# An antibody Fv against a Streptomyces DUF1508 protein

An arginine stood out at this site on the DUF1508 domain-containing protein from Streptomyces, with both chains of the starting antibody Fv gathered around it. All structures and outcomes described here came from a computational model and remain unverified by measurement.

Target sequence: MTVTKDVDGADGGERPDTSGARCRIDVDADGAYSWRVVAQNGRVVAVSARPYGEYGHCRSAFETLCRDHAELAGAVQHTAGGNGWMWLLRDAAGGVVAVSARPYERHSTCRAAWQRFRALLTDMVEVTGSCP

Starting Fv: VH: DVQLQESGPSLVKPSQTLSLTCSVTGDSITNRSWSWIRKFPGNRLEYMGYVGYSGKSFYNPSLKSRISITRDTSKNQYYLDLNSVTTEDTATYYCANMSFNYWGQGTLVTVSA VL: DIVLTQSPATLSVTPGNSVSLSCRASQSIYNQLHWYQQKSHESPRLLIKYATQRMSGIPSRFSGSGSGTDFTLSINSVETEDFGMYFCQQVSLKGATFGGGTKLEIK

Predicted complex (target, then binder):
């Protein structure tokens, strides 16, 4: 049974265009939690790079991303199939913490998507005081 | 590299407003969120609040309406204003980024008559 | 509200020996804990982020472990420059909470 919880409870309309995004945490049938960022139009733009064993651990990982994204190393690289581009974020230890939810046809579009994602994280940090 | 430096008065009288400046070099202050922390005599550290990427500010509830944290992006500075100080506000004040990997040197502010 | 309890309050050690410093949280904080060194008249120096991630430039003799409620900072083969205060810090999007500190001093 998959359980979905919103990470940012304050996303209810106080941030019109750029603040419509929110984090959702889902659990799969094996009990593995993951987060994803969903834009206002319902499109998933980013996902956690790894699963977590508890809801609270997954939420803490997302909060770490929101707190630290300015300090993380971003990269744009080819997909495994070579037909497109994906962005990823690495922490200081070199571990991948977040990735784009979908491939992009052009490097420039993927880089722009990464920049938009950081702007979304900035917005979510500034309203997340109502989330936990 | 990012560097932070606190400046302001070292002595403030009770009931006055304590006003401090943090000057940031090595990056634009719009690229991060920026915090104020203080250390009381006796080695107790207290997080005071931060100014976020958009310029909105968030405060420790214990400081309630006494605190204001603002920024000036043209000067690449952010500020602490703490109103109605008492001797219990005597502390070393630090500026730091939200990730806490950059800190200023700290400035001692004494509140006394 | 989260309370961080550091122990011992003071730890005396002869240079060359190894020590462990404890930080306990009043409820689970997962890995959301940082460790700092602070010497007299200096700003805090971030040693370890998120319980285990040693910061660039921090000697490998420093290591962090633990998760949930119990956290340890280990210093193998203490050097004379290591003496000073050590603080743990819980971080959140609402700010931070600090422990009361452990003083590491020469025996």
């Amino acid at each position: 049974m998959t359980v979905t919880k919103d990470v940012d409870g304050a996303d209810g309309g106080e941030r019109p265009d750029t603040s419509g995004a929110r984090c959702r945490i889902d659990v799969d049938a094996d009990g593995a939690y993951s987060w994803r960022v969903v834009a206002q139009n319902g499109r998933v733009v980013a996902v956690s790079a790894r699963p977590y064993g508890e809801y609270g651990h997954c939420r803490s990982a997302f909060e770490t991303l929101c707190r630290d994204h300015a300090e993380l190393a971003g990269a744009v690289q080819h997909t495994a199939g070579g037909n497109g581009w994906m962005w990823l974020l690495r922490d200081a230890a070199g571990g991948v913490v977040a990735v784009s939810a979908r491939p992009y046809e052009r490097h420039s579009t993927c880089r722009a998507a990464w920049q938009r994602f950081r702007a979304l994280l900035t917005d979510m940090v500034e309203v997340t005081g109502s989330c936990p | 590299d990012v560097q932070l430096q606190e400046s302001g008065p070292s002595l403030v009288k009770p009931s006055q407003t304590l006003s401090l400046t943090c000057s940031v070099t090595g990056d634009s202050i719009t690229n991060r969120s920026w915090s104020w922390i203080r250390k009381f005599p006796g080695n107790r550290l207290e997080y005071m609040g931060y100014v976020g990427y958009s310029g909105k500010s968030f405060y420790n509830p214990s400081l309630k309406s006494r605190i204001s944290i603002t920024r000036d992006t043209s000067k690449n500075q952010y500020y602490l204003d703490l109103n109605s100080v008492t001797t219990e506000d005597t502390a070393t004040y630090y500026c730091a980024n939200m990730s806490f990997n950059y800190w200023g040197q700290g400035t001692l502010v004494t509140v006394s008559a | 509200d989260i309370v961080l309890t550091q122990s011992p309050a003071t730890l005396s050690v002869t240079p060359g020996n190894s020590v462990s410093l404890s930080c306990r949280a009043s409820q689970s904080i997962y890995n959301q804990l940082h460790w700092y060194q602070q010497k007299s008249h200096e700003s805090p120096r971030l040693l370890i982020k998120y319980a285990t991630q040693r910061m660039s430039g921090i000697p490998s003799r420093f290591s962090g472990s633990g998760s949930g409620t119990d956290f340890t900072l280990s210093i193998n083969s203490v050097e004379t420059e290591d003496f000073g205060m050590y603080f743990c810090q819980q971080v959140s999007l609402k700010g931070a909470t600090f422990g009361g500190g452990t003083k590491l001093e020469i025996k």

Numbering runs sequentially along each chain. Binder residues are marked heavy or light, and unmarked residues belong to the target.

That arginine, Arg67, lay in a mostly helical site. The light chain covered Gly56 to Asp68, while the heavy chain reached from Arg67 to Glu71 and across to Thr122 and Glu126. Each step mutated the parent sequence, meaning the best design up to that point.

## Step 1: heavy Tyr53Leu and light Met55Leu

Heavy Tyr53, in CDR-H2, hydrogen-bonded to His69, rested against His69 and Thr122, and made a backbone hydrogen bond with Glu126. Light Met55, in CDR-L2, had no lasting target contact. According to the prediction, the pair made the binder no better or worse at holding the target, and the parent stayed.

Heavy Leu53 traded His69 for Ala70 and kept Thr122 and Glu126, suggesting that a smaller hydrophobic side chain sufficed. Elsewhere, light Leu93 gained Cys66 and Cys131, while light Lys49 lost its Asp68 salt bridge.

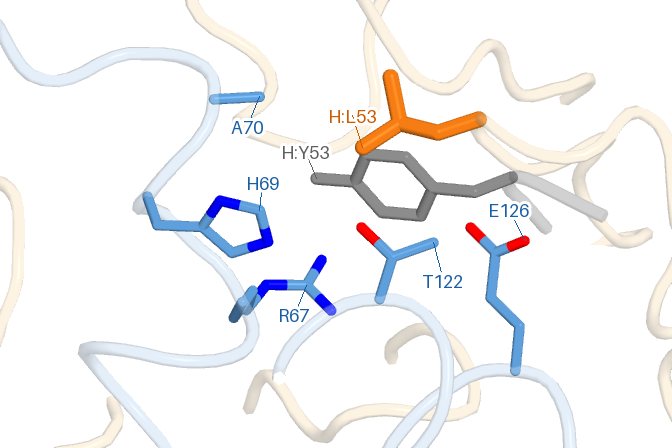
Heavy Tyr53Leu (old side chain gray, new orange) with target residues Arg67, His69, Ala70, Thr122 and Glu126 (blue). Dashes in these pictures mark polar contacts in a single prediction; a bond that most other predictions lack is treated as absent in the text.

## Step 2: light Gln53Thr

Light Gln53, in CDR-L2, only grazed Asp91. The predicted binding verdict on this mutation was neutral, so it was not kept. The shorter threonine made no lasting contact, and there had probably been little to lose.

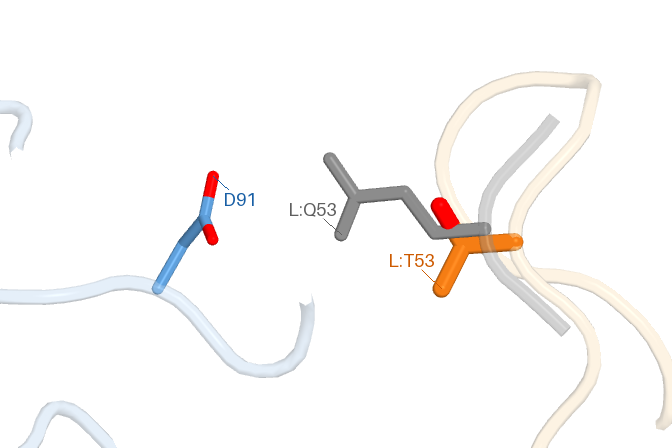
Light Gln53Thr with the target's Asp91.

## Step 3: heavy Met98Phe and light Met55Leu

Heavy Met98, in CDR-H3, lay against Arg67, while light Met55 had no regular partner. In terms of predicted binding, the pair was an improvement and became the parent sequence.

Heavy Phe98 stayed on Arg67, and heavy Arg32 added packing with Glu71. An aromatic ring can pair well with arginine's flat, charged end. Light Leu55 remained off the target, making the ring the likelier cause, though neither mutation was tested alone.

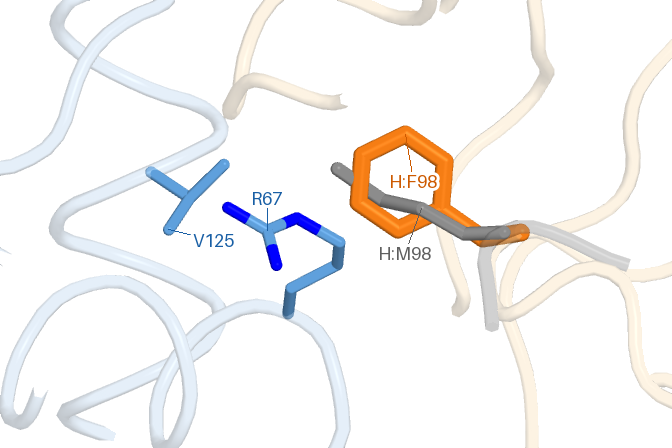
Heavy Met98Phe with the target's Arg67 and Val125.

## Step 4: heavy Ser54Ala

Heavy Ser54, in CDR-H2, hydrogen-bonded to Glu126. Alanine, when placed in the parent sequence, shifted predicted binding unfavorably and was dropped. Only a backbone hydrogen bond to Glu126 was left, so the likely cost was losing the hydroxyl with nothing to replace it.

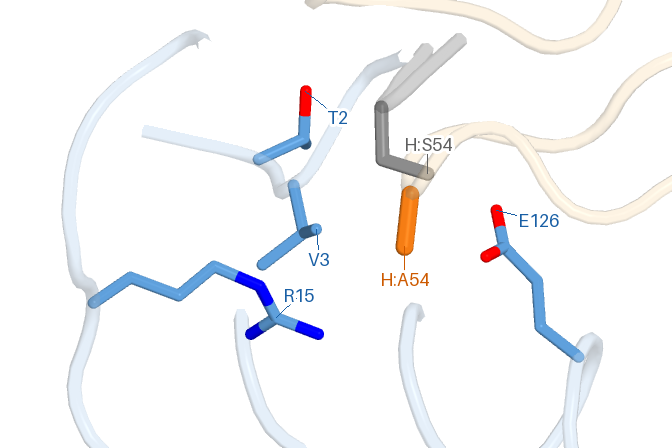
Heavy Ser54Ala with the target's Thr2, Val3, Arg15 and Glu126.

## Step 5: heavy Ser54Val and heavy Asn97Leu

Heavy Ser54 hydrogen-bonded to Glu126, and heavy Asn97, in CDR-H3, to Glu71. With these mutations, the binder was predicted to hold the target far less firmly, and both were discarded. The model could not place it reliably. Each swap removed a polar partner from a glutamate, so either or both could have been responsible.

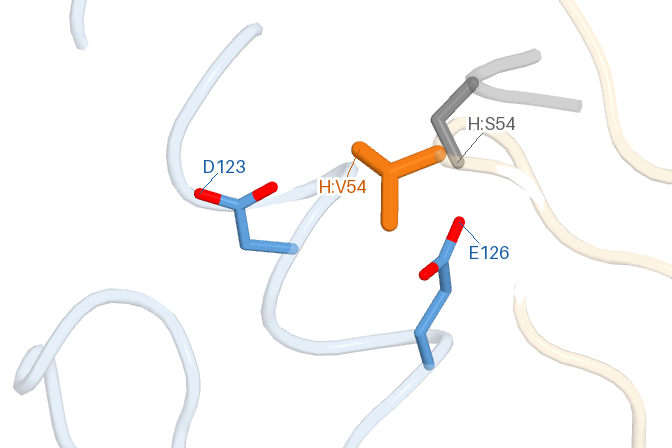
Heavy Ser54Val with the target's Asp123 and Glu126.

## Step 6: heavy Ser54Thr and heavy Phe98Leu

Heavy Ser54 bonded to Glu126, and heavy Phe98 leaned on Arg67. This pair pushed predicted binding downward and was not kept. Heavy Thr54 bonded to Glu126 through both side chain and backbone, and heavy Leu98 still met Arg67, so the contacts did not explain the decline.

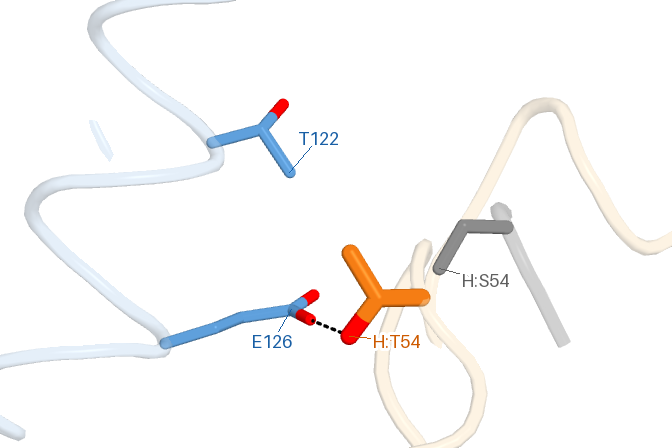
Heavy Ser54Thr with the target's Thr122 and Glu126.

## Step 7: light Lys49Asn and light Leu93Tyr

Light Lys49, in the framework, now only brushed Asp68. Light Leu93, in CDR-L3, nestled among Glu63, Cys66, Arg67, Ser130 and Cys131. The prediction had these mutations making the binder far worse at holding the target, and the parent stood.

No dependable binding geometry emerged. Tyrosine may have been too large for the leucine's niche, although the loss of positive charge near Asp68 could also have mattered.

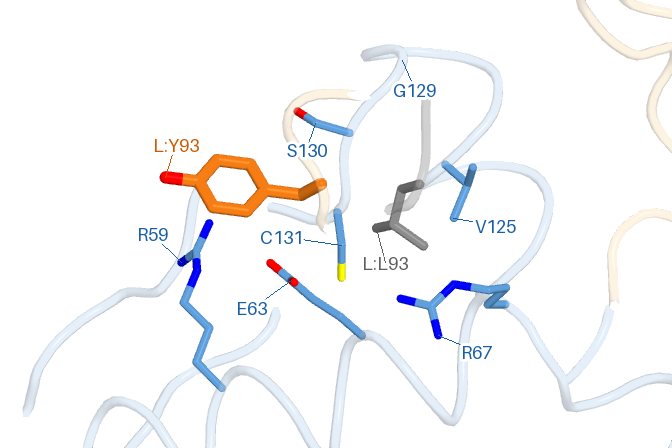
Light Leu93Tyr overlaid on the parent's pose, with the target's Glu63, Arg67, Ser130 and Cys131.

## Step 8: heavy Tyr53Phe and heavy Asn101Gln

Heavy Tyr53 touched Thr122 and made its backbone bond with Glu126, while heavy Asn101, in CDR-H3, skimmed Glu71. The computed binding verdict was strongly unfavorable, and neither mutation was retained.

The model found no convincing placement. The parent's contacts offered no explanation for such conservative swaps, particularly as leucine, which also lacks a hydroxyl, had been tolerated at heavy 53.

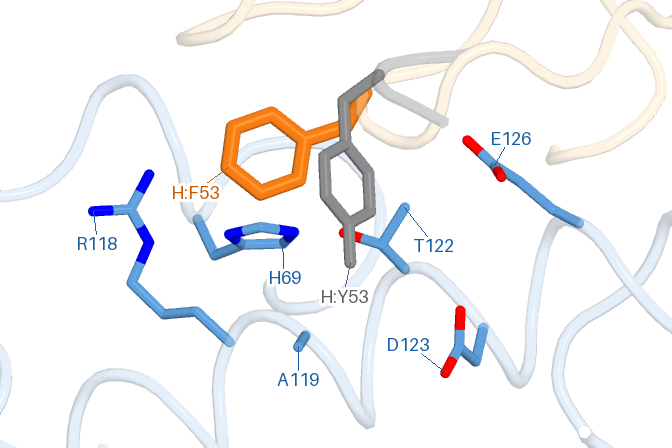
Heavy Tyr53Phe overlaid on the parent's pose, with the target's His69, Thr122, Asp123 and Glu126.

## Step 9: heavy Arg32Glu and light Lys94His

Heavy Arg32, in CDR-H1, lay along Glu71 and formed a salt bridge with it. Light Lys94, in CDR-L3, made glancing contact with Gly129. For predicted binding, the pair was a long way backward from the parent sequence and was dropped.

The binder's position became uncertain. Replacing a salt bridge with two facing negative charges was the likeliest cause, though it was not isolated.

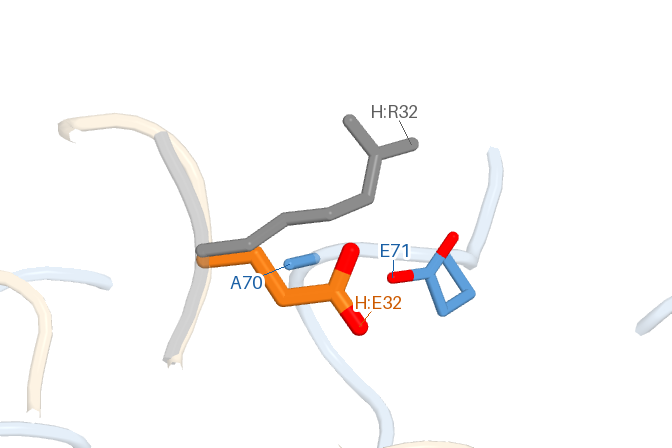
Heavy Arg32Glu overlaid on the parent's pose, with the target's Ala70 and Glu71.

## Step 10: heavy Phe98Leu and light Tyr30Pro

Heavy Phe98 contacted Arg67, and light Tyr30, in CDR-L1, covered Gly56 and Ser60. Placed in the parent sequence, these mutations left predicted binding about where it was and were not adopted.

Heavy Leu98 stayed against Arg67 and made a backbone hydrogen bond with it, while light Pro30 met His57 and Ser60. Neither ring appeared indispensable, although opposing effects could have canceled.

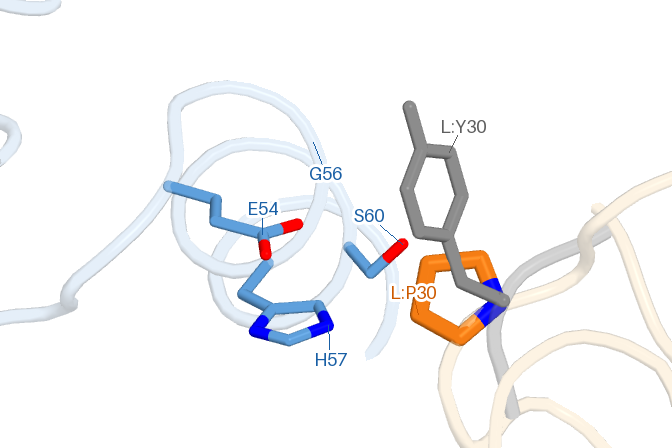
Light Tyr30Pro with the target's Glu54, Gly56, His57 and Ser60.

## Step 11: heavy Gly52Val and heavy Phe98Leu

Heavy Gly52, in CDR-H2, lay just within reach of Glu126, and heavy Phe98 sat against Arg67. With this pair, the modelled binder held the target much less firmly, and the parent remained.

No trustworthy arrangement was found. Heavy Leu98 had been tolerated in step 10, so suspicion fell on the valine, which may have crowded the loop beside Glu126.

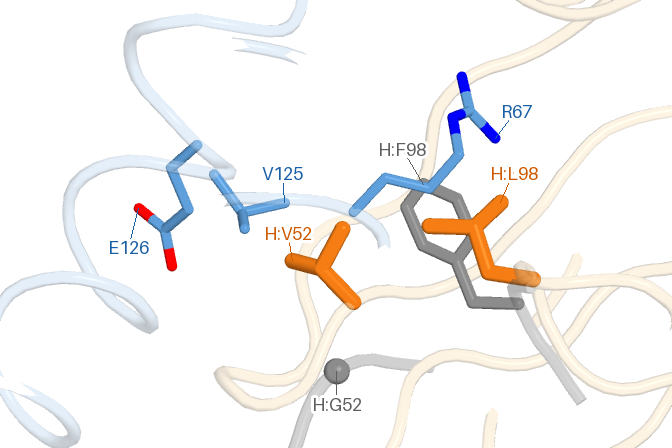
Heavy Phe98Leu and heavy Gly52Val with the target's Arg67, Val125 and Glu126.

## Step 12: heavy Gly52Arg and light Leu93Ile

Heavy Gly52 bordered Glu126, and light Leu93 filled its niche among Glu63, Cys66, Arg67, Ser130 and Cys131. The pair moved predicted binding downward and was set aside.

Heavy Arg52 lay against Val125 and Glu126 and hydrogen-bonded to the Val125 backbone, but heavy Tyr53 and heavy Phe58 lost their hold on Glu126. Light Ile93 kept only Cys66. Either the added bulk or the altered branching could have spoiled the fit.

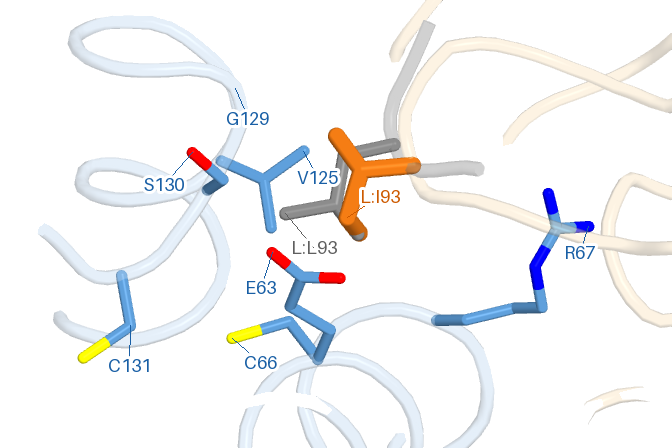
Light Leu93Ile with the target's Glu63, Cys66, Arg67, Ser130 and Cys131.

## Step 13: heavy Tyr53Gln and light Val91Tyr

Heavy Tyr53 met Thr122 and Glu126, and light Val91, in CDR-L3, flanked Arg67. According to the prediction, these mutations left the binder much worse at holding the target, so neither was kept.

Both positions retained their partners, and new hydrogen bonds joined heavy Gln53 to Thr122 and light Tyr91 to Asp68. However, the binder shifted and heavy Ser99 lost Glu71. The bulky tyrosine may have displaced it.

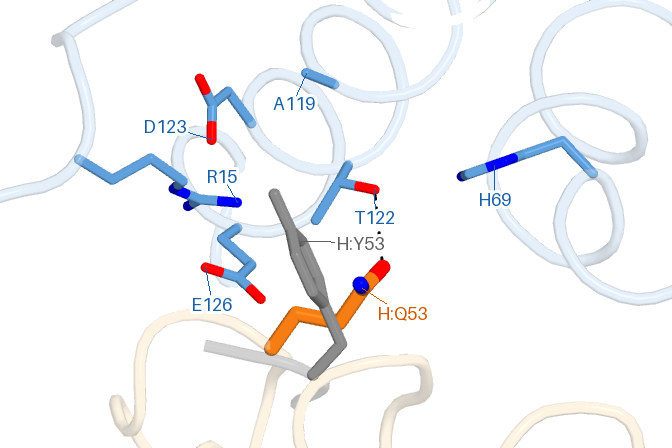
Heavy Tyr53Gln with the target's His69, Thr122, Asp123 and Glu126.

## Step 14: heavy Tyr53Leu and heavy Ser54Lys

Heavy Tyr53 rested on Thr122, and both it and heavy Ser54 hydrogen-bonded to Glu126. The predicted binding verdict was favorable, and this variant became the parent sequence.

Heavy Leu53 preserved the tyrosine's contacts. Heavy Lys54 lay against Thr122, bonded to Glu126 through backbone, and formed a salt bridge with Asp123. Its length and charge plausibly supplied what alanine, valine and threonine could not, though the leucine may have helped.

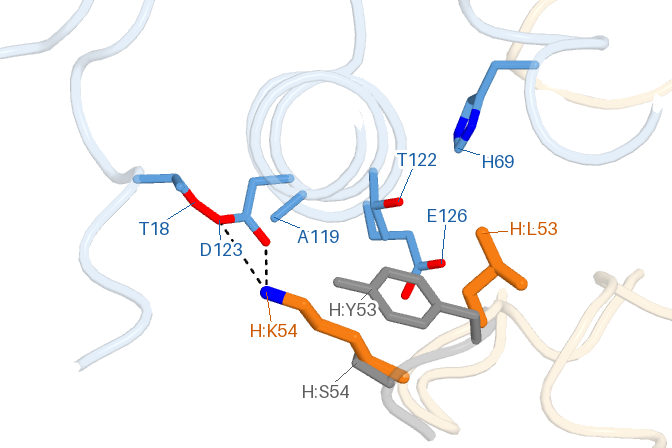
Heavy Tyr53Leu and heavy Ser54Lys with the target's His69, Thr122, Asp123 and Glu126.

## Step 15: light Asn31Phe

Light Asn31, in CDR-L1, had only slight contact with Ser60. In terms of predicted binding, this mutation improved on the parent sequence and was carried forward.

The ring spread over His57, Ser60, Ala61 and Thr64, probably burying helix surface that asparagine had left open. Farther away, heavy Lys54 gained Val127, and heavy Lys56 rearranged its hydrogen bonding and settled against Glu126.

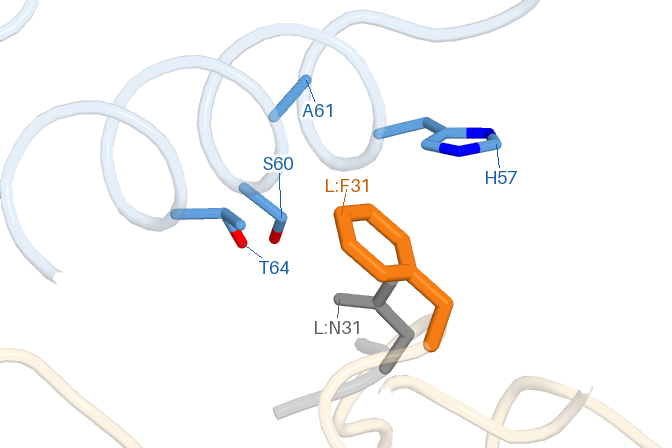
Light Asn31Phe with the target's His57, Ser60, Ala61 and Thr64.

## Step 16: light Tyr30His and light Tyr50Trp

Light Tyr30 now covered Glu54, Gly56, His57 and Ser60. Light Tyr50, in CDR-L2, lay over Thr64 and Asp68 and hydrogen-bonded to the latter. Introduced into the parent sequence, the pair shifted predicted binding very unfavorably and was discarded.

Light His30 lost Glu54 but hydrogen-bonded to His57, while light Trp50 kept the tyrosine's contacts and added Arg67. However, heavy Lys54 lost Val127 and heavy Lys56 lost Glu126, suggesting that a local change had unsettled the far side of the interface.

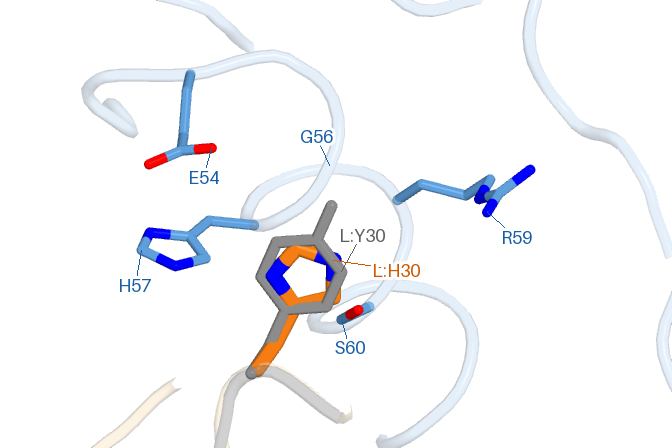
Light Tyr30His with the target's Glu54, Gly56, His57 and Ser60.

## Step 17: heavy Gly52Lys and light Tyr30Trp

Heavy Gly52 sat at the edge of Glu126, and light Tyr30 spanned Glu54, Gly56, His57 and Ser60. With these mutations, the binder was expected to hold the target far less firmly, and the parent stayed.

Light Trp30 kept the same partners, while heavy Lys52 merely brushed Val125. The binder moved, and heavy Leu53 and heavy Lys54 lost their backbone bonds to Glu126. As in steps 11 and 12, replacing the glycine probably disturbed CDR-H2, although that change was never tested alone.

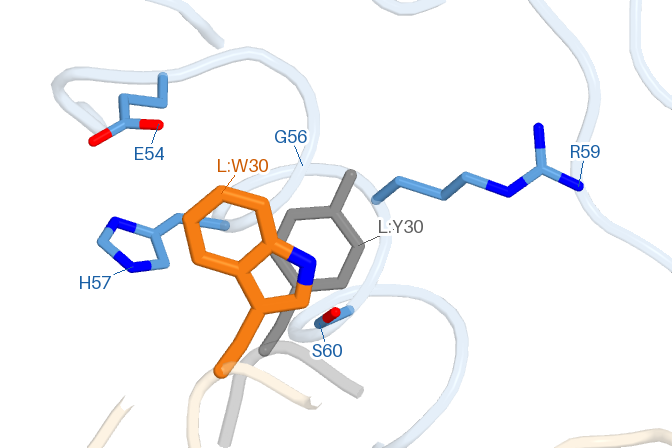
Light Tyr30Trp with the target's Glu54, Gly56, His57 and Ser60.

## The resulting design

The best design came from step 15 and carried heavy Tyr53Leu, Ser54Lys and Met98Phe with light Asn31Phe and Met55Leu. Its predicted binding was far better than the starting Fv's, and its interface was modelled with confidence.

Final Fv: VH: DVQLQESGPSLVKPSQTLSLTCSVTGDSITNRSWSWIRKFPGNRLEYMGYVGLKGKSFYNPSLKSRISITRDTSKNQYYLDLNSVTTEDTATYYCANFSFNYWGQGTLVTVSA VL: DIVLTQSPATLSVTPGNSVSLSCRASQSIYFQLHWYQQKSHESPRLLIKYATQRLSGIPSRFSGSGSGTDFTLSINSVETEDFGMYFCQQVSLKGATFGGGTKLEIK

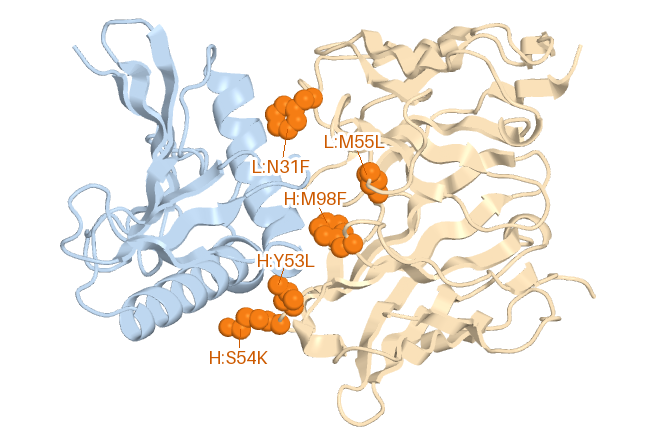
The whole final complex, with the target pale blue, the binder pale orange and side chains that differ from the start as orange spheres.

## What this target wants from a binder

Around Arg67, the predictions favored hydrophobic side chains: phenylalanine at heavy 98, valine at light 91 and leucine at light 93. Along the helix from His57 to Thr64, they favored an aromatic ring at light 31, the only gain traced to a single mutation.

The acidic residues were best met by positive or polar partners: heavy Arg32 and heavy Asn97 at Glu71, heavy Lys54 at Asp123, and light Tyr50 and heavy Ser99 at Asp68. Glu126 was held by backbone hydrogen bonds from heavy 53 to 56, with glycine preferred at heavy 52 and leucine fitting against Thr122 at heavy 53.

The predictions argued against a negative charge facing Glu71, short nonpolar residues at heavy 54, and added bulk at heavy 52 or light 50, 91 and 93, though most of that evidence came from paired mutations. They favored covering open surface while preserving the existing fit, since new hydrogen bonds did not rescue variants that shifted or loosened their hold on Glu126.